# Reading swaps in a nanobody against an HPt domain-containing protein

The target is an HPt domain-containing protein from Sphingobacterium.

Target sequence: MSKFKIINPEVLKSSMMNNMEMVKQLINLYLTQGKVDFETLQSAVEARDLQEVASKSHHIKPTMEYIGATDLRILFQELEQKAKKNEPSDVIEETFSRLKKDFDTAMIELEAYSTSLVDA

Starting nanobody, numbered sequentially along the chain: QVQLQESGGGLVQAGGSLRLSCAASGRASYILSMGWFRQAPGKEREFVAAIGTNLIFNYDADSVKGRFAISRDNAKNTVYLQMNSLKPEDTAVYYCAAYVSVGRGGHRRYRFYWGQGTQVTVSS

Here is the predicted structure of the unmutated complex.
């Protein structure tokens, strides 16, 4: 509800066809594979591999829709486009820094939402 | 807009099999997930199975687990429901559903789209 800044639980639930077992599976996927995918993007940024940054950003971007993280989708789009344009490393790193802050917040919010489903 | 076209329904004897298909078409839209629901006369529509488009996941309702299998052909934007060991209790109208993200940039909206349904009748 309104206490989530990055994710939207109503969209998350609807994207899983309102099936709560699917919701639980989706959250686990983000908390495991999702974190790994993001770490891979971080490594590409640190290596200044702009082709890889663009590719990884492109692939992660649409998955943010499943959890209703529209702000994250926008930031992944920005990072992808800046990488494609060969923008300076400091511009790429600044955009990535904003993205990481919101992504880490989303992971915290997913854990909180998952806990609320168990305690309900 | 997104259009969903179901096919593959019909009349079959108990113990038989059917394969339902649902092809999605329409203007530039992003489909997050697709699934099947069914509604028997006098009953509420119930979830049958669902599958993700960009994430690998699927789930089957307990009432059909082990008998039905959902699958997807990403190249054709089509989902299938393989129905085996059919029972008279499976008789229903089967609906395809899609949860879709529409719009652009920060103006994205989310909505369900539904097919018109396909009749499955299982005789004893």

All structures and binding effects here are computed, not measured.

## L32K and T53H

Binder L32, in CDR1, rests against target E65 and Y66, and both it and T53, in CDR2, form backbone hydrogen bonds to Y66. What do L32K and T53H do together?

Prediction: The calculation strongly disfavors this mutant and finds no reliable binding arrangement. Added charge or bulk may disturb the close approach to Y66, but neither swap is isolated.

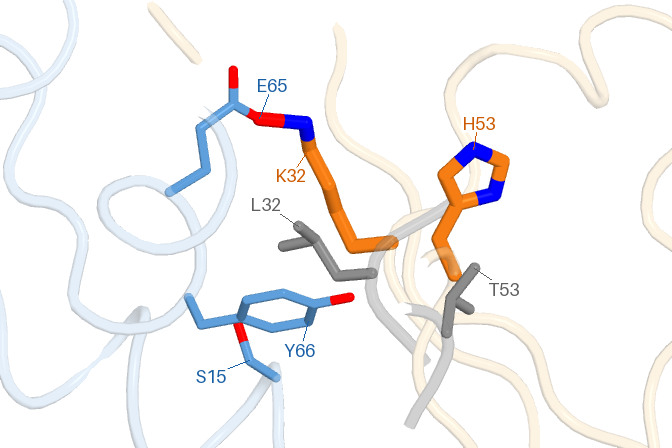
L32K and T53H near target S15, E65 and Y66, with old side chains gray, new ones orange and target residues blue. Each close-up shows one of several predicted models, with close polar atoms joined by dashes; only those that persist from model to model count as bonds in the text.

## Y99I and R108Y

In CDR3, binder Y99 touches target V11, S14 and S15, while binder R108 forms a salt bridge with target E65 beside R73. How do Y99I and R108Y fare?

Prediction: The effect is strongly negative, and the nanobody cannot be placed with confidence. Losing the ring at 99, the salt bridge, or both could be responsible.

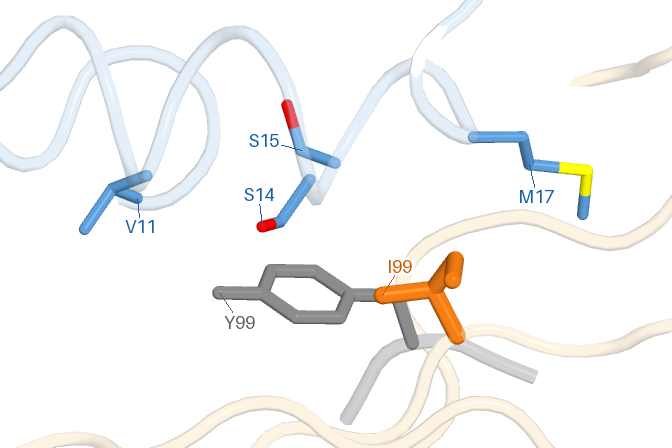
Y99I beside target V11, S14, S15 and M17.

## F57L

Binder F57, in CDR2, lies against target M16, M22 and Y66. What follows from F57L?

Prediction: The swap is favored and becomes the running best. Leucine keeps M16 and reaches target Q25 and L26. Elsewhere, binder A97 meets target M17, while binder L55 leaves target Y30. A smaller, branched hydrophobic group may fit this helical surface better than a ring.

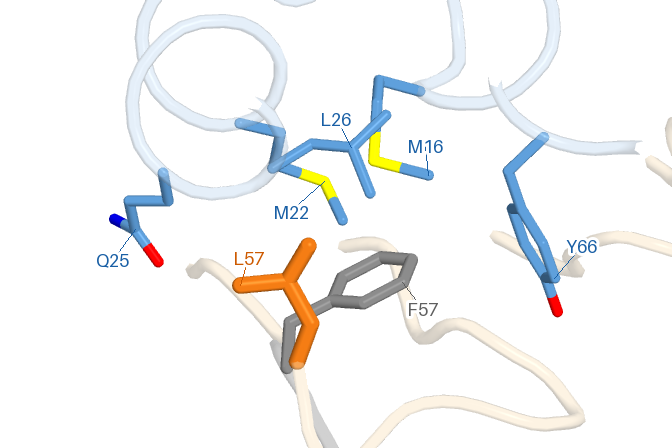
F57L among target M16, M22, Q25, L26 and Y66.

## Y99H and R108L

Binder Y99 now touches target S14 and S15, and binder R108 pairs with target E65 and contacts T70. What happens with Y99H and R108L?

Prediction: This mutant is heavily disfavored. Histidine keeps both serines, hydrogen bonding to S14, and leucine meets target R73. Target E65 loses both the salt bridge and its hydrogen bond from binder Y110, a plausible cost, although the more polar ring at 99 may contribute.

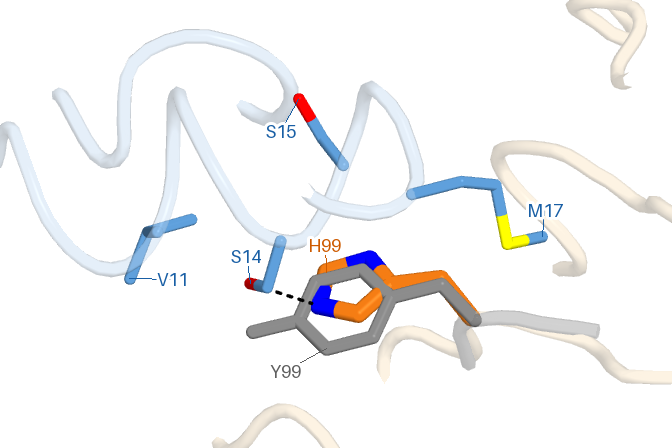
Y99H with target V11, S14, S15 and M17.

## L57K

Binder L57 sits against target M16, Q25 and L26. How does L57K compare?

Prediction: The effect is large and negative. Lysine finds no lasting contact, and binder L32, T53 and N54 lose their backbone hydrogen bonds to target Y66, despite new packing by binder T53 and L55. A charge in this largely hydrophobic patch probably unsettles the neighboring loops.

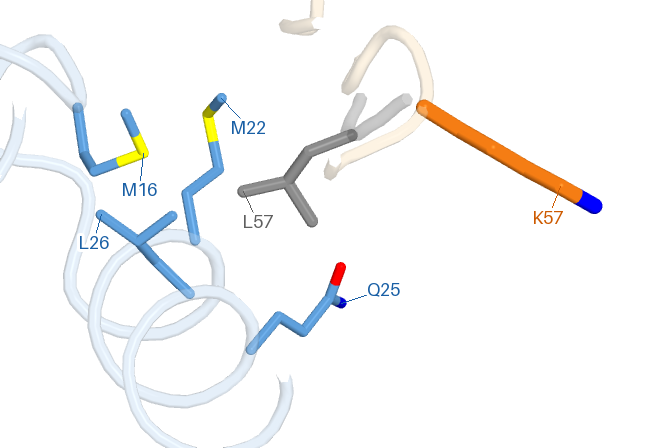
L57K near target M16, M22, Q25 and L26.

## A50Y

Binder A50, in CDR2, contacts target M17 and M22. What is the effect of A50Y?

Prediction: The calculation strongly disfavors it. Tyrosine keeps both methionines, adds target M16 and hydrogen bonds to the backbone of target S15. However, binder L57 loses target L26, and binder A97 loses M17. The large ring may gain its contacts by displacing its neighbors.

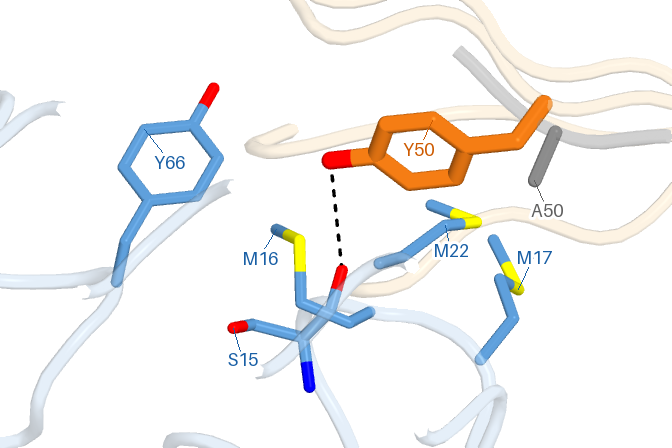
A50Y among target S15, M16, M17, M22 and Y66.

## S101N

In the running best, binder S101 of CDR3 only grazes target E65. What does S101N do?

Prediction: The effect is neutral, and serine stays. Asparagine's contact with E65 is just as faint, while binder R108 gains target R73 and binder A97 loses target M17. Either small polar residue seems acceptable.

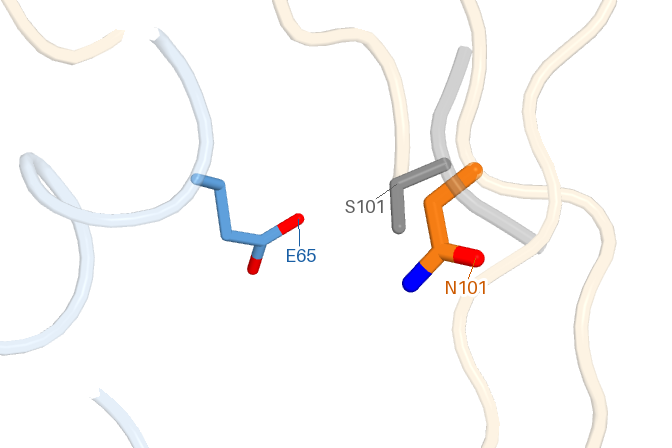
S101N beside target E65.

## S33D

Binder S33, in CDR1, hydrogen bonds to the backbone of target S15. How does S33D fare?

Prediction: It is strongly disfavored, and no dependable complex emerges. Aspartate's side chain normally cannot donate a hydrogen bond as serine's can, and it may bury an unpaired charge here.

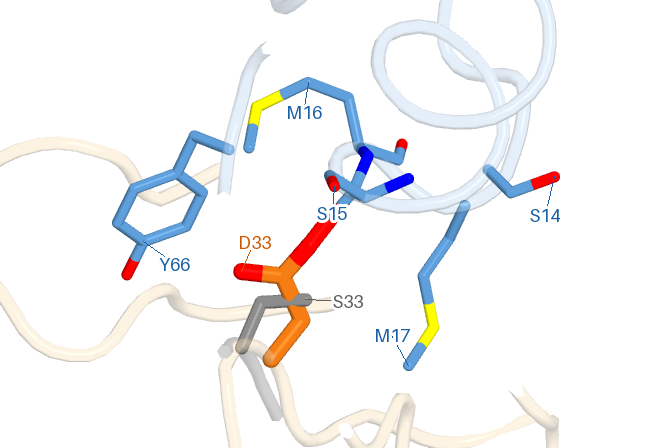
S33D near target S14, S15, M16, M17 and Y66.

## F112R

Binder F112, in CDR3, leans on target S14 and M17. What comes of F112R?

Prediction: The effect is negative. Arginine retains M17 and hydrogen bonds to the S14 backbone, but binder Y110 loses its hydrogen bond to target E65. The new polar contact apparently cannot repay that loss and the missing ring.

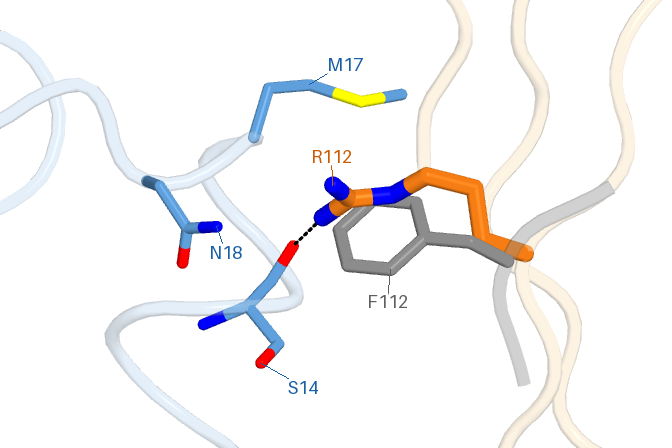
F112R with target S14, M17 and N18.

## G35Q

Binder G35, in CDR1, makes marginal contact with target M17. What happens with G35Q?

Prediction: The calculation heavily disfavors the swap and cannot settle on a bound position. Glycine has no side chain, so glutamine may intrude on space that M17 needs.

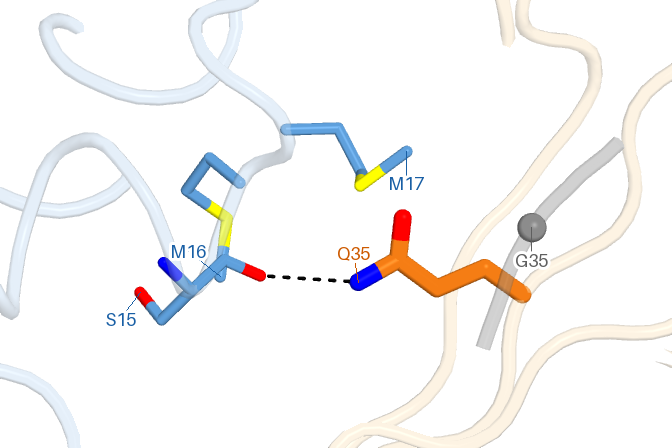
G35Q beside target S15, M16 and M17.

## N54F and Y99F

Binder N54, in CDR2, contacts target Y66 and forms a backbone hydrogen bond to it, while binder Y99 touches target S14 and S15. How do N54F and Y99F compare?

Prediction: The effect is positive, and both swaps join the running best. F54 preserves the Y66 interactions and adds target P62, while F99 adds target V11. Binder Y30 also gains packing and a hydrogen bond with target R73. Broader hydrophobic contact is a likely reason, though neither swap can take the credit alone.

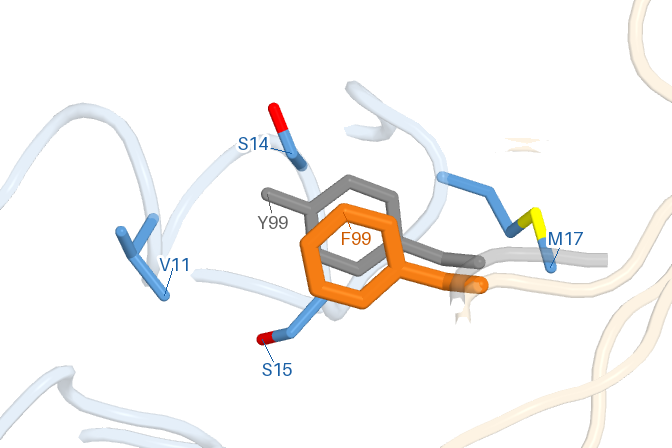
Y99F near target V11, S14, S15 and M17.

## Y30R and S33A

In CDR1, binder Y30 hydrogen bonds to target R73, and binder S33 to the backbone of target S15. What do Y30R and S33A do?

Prediction: This mutant is disfavored. R30 has no stable partner, and A33 merely brushes target S15 and M17. Both hydrogen bonds disappear, and this mutant alone cannot show which loss matters.

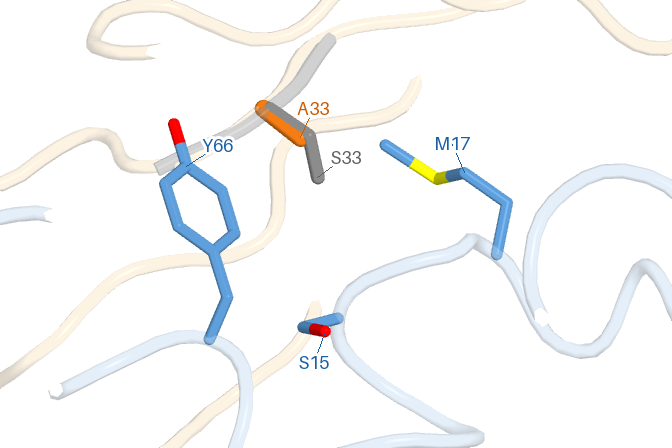
S33A with target S15, M17 and Y66.

## F99K

Binder F99 covers target V11, S14 and S15. What follows from F99K?

Prediction: The effect is strongly negative. Lysine keeps the serines and hydrogen bonds to S14 but loses V11, and binder F112 parts from S14. This site seems to prefer a nonpolar ring to a flexible, charged chain.

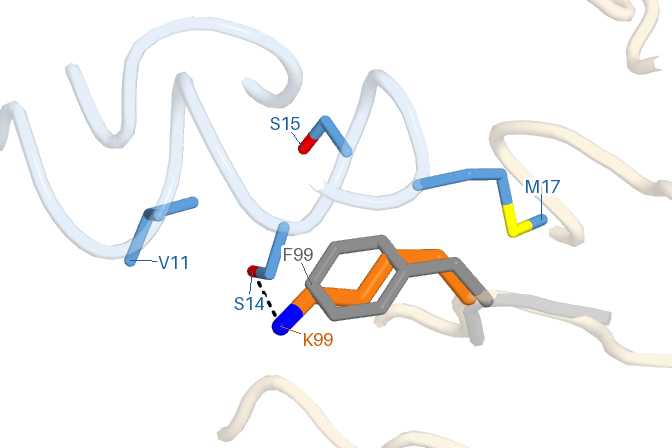
F99K beside target V11, S14, S15 and M17.

## Y30R

Binder Y30 rests against target R73 and hydrogen bonds to it. How does Y30R fare alone?

Prediction: The calculation is about indifferent, so tyrosine stays. R30 makes no persistent contact, and binder R108 shifts its packing from target T70 to R73. The tyrosine's bond appears dispensable, which points to S33A as the costly part of the earlier pair.

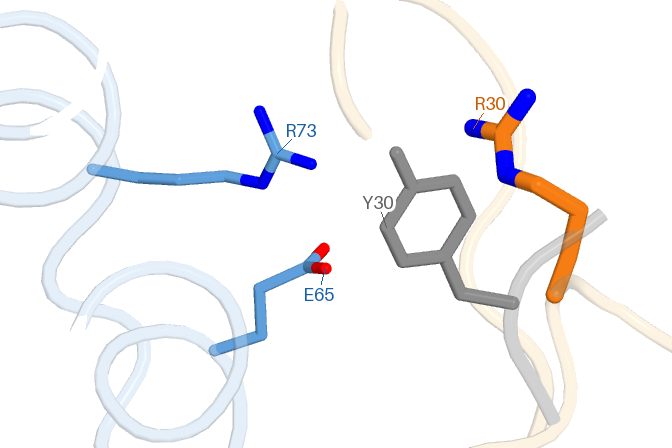
Y30R near target E65 and R73.

## S33D and F112P

Binder S33 hydrogen bonds to the target S15 backbone, and binder F112 contacts target S14 and M17. What happens with S33D and F112P?

Prediction: The pair is strongly disfavored, with no trustworthy placement on the target. S33D alone did the same in an earlier design and may suffice. Proline could also distort CDR3, but its share is unknown.

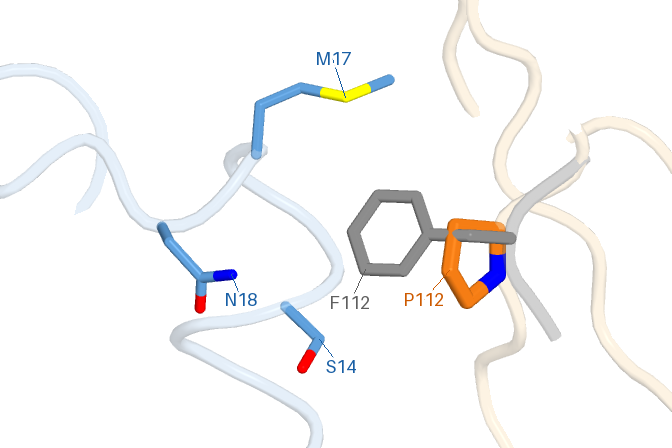
F112P, laid onto the earlier design's pose, with target S14, M17 and N18.

## G52L

Binder G52, in CDR2, has only slight contact with target Y66. What is the effect of G52L?

Prediction: The calculation favors it, and it enters the running best. Leucine nestles against target M16 and Y66, while binder L57 gives up M16. The added side chain probably fills a hydrophobic gap that glycine leaves open.

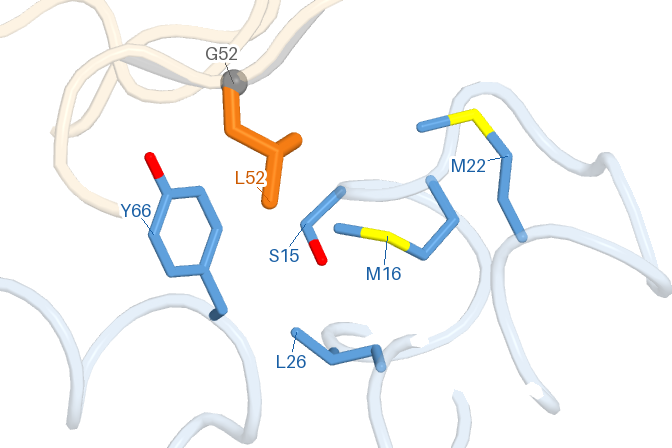
G52L among target S15, M16, M22, L26 and Y66.

## F99E

Binder F99 still lies over target V11, S14 and S15. How does F99E compare?

Prediction: The effect is negative. Glutamate keeps the serines and hydrogen bonds to S14 but loses V11. Binder A50 also loses target M17, and binder F112 loses S14. Since both charges are disfavored here, lost nonpolar packing is a likely common cause.

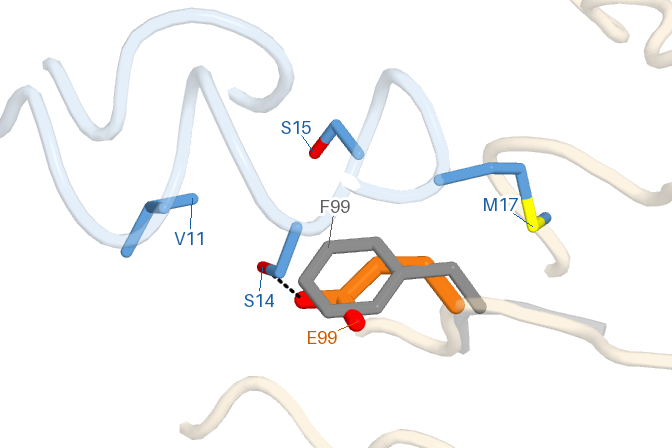
F99E with target V11, S14, S15 and M17.

## G105D

Binder G105, in CDR3, skims target I74. What does G105D do?

Prediction: The effect is essentially neutral, and glycine stays. Aspartate forms a salt bridge with target R73, so the contacts alone do not explain the lack of gain. The cost of shedding water may offset the attraction.

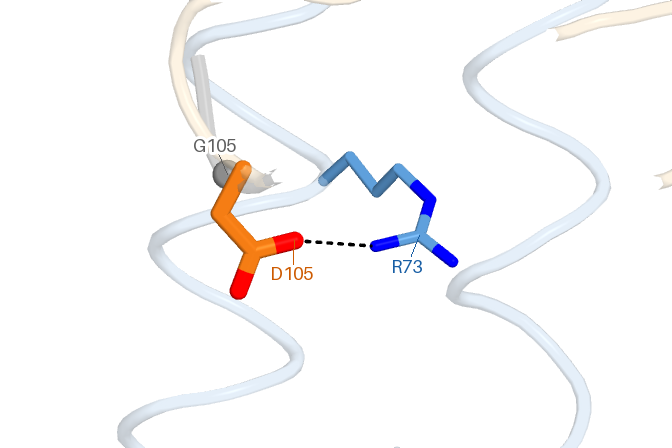
G105D beside target R73.

## F57L, N54F, Y99F and G52L together

The overall best design carries these four swaps. The calculation strongly favors it over the starting nanobody and models its interface with confidence.

Final sequence: QVQLQESGGGLVQAGGSLRLSCAASGRASYILSMGWFRQAPGKEREFVAAILTFLILNYDADSVKGRFAISRDNAKNTVYLQMNSLKPEDTAVYYCAAFVSVGRGGHRRYRFYWGQGTQVTVSS

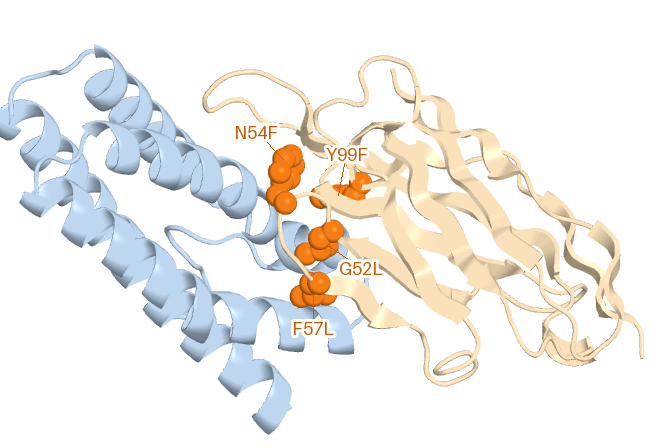
The final complex, with the target pale blue, the binder pale orange and side chains that differ from the start as orange spheres.

## What this target wants from a binder

The predictions favor hydrophobic side chains of suitable size in CDR2: leucine at 52 against target M16 and Y66, and leucine at 57 against target M22, Q25 and L26. Phenylalanines at binder 54 and 99 are favored as a pair, reaching target P62 and V11 respectively. Around target M17, where binder framework residues F37 and F47 also sit, the calculation prefers small residues at binder 35 and 50 and phenylalanine over arginine at 112.

The favored designs also keep a polar network. Binder S33 hydrogen bonds to the target S15 backbone, binder positions 32, 53 and 54 make backbone hydrogen bonds to target Y66, and binder R108 and Y110 engage target E65.

The predictions argue against aspartate or, probably, alanine at binder 33, lysine at 57, either charge at 99, and bulk at 35 or 50. Binder positions 30, 101 and 105 tolerate the swaps tried without gain. A new hydrogen bond or salt bridge is not enough to improve predicted binding, especially when it costs existing packing.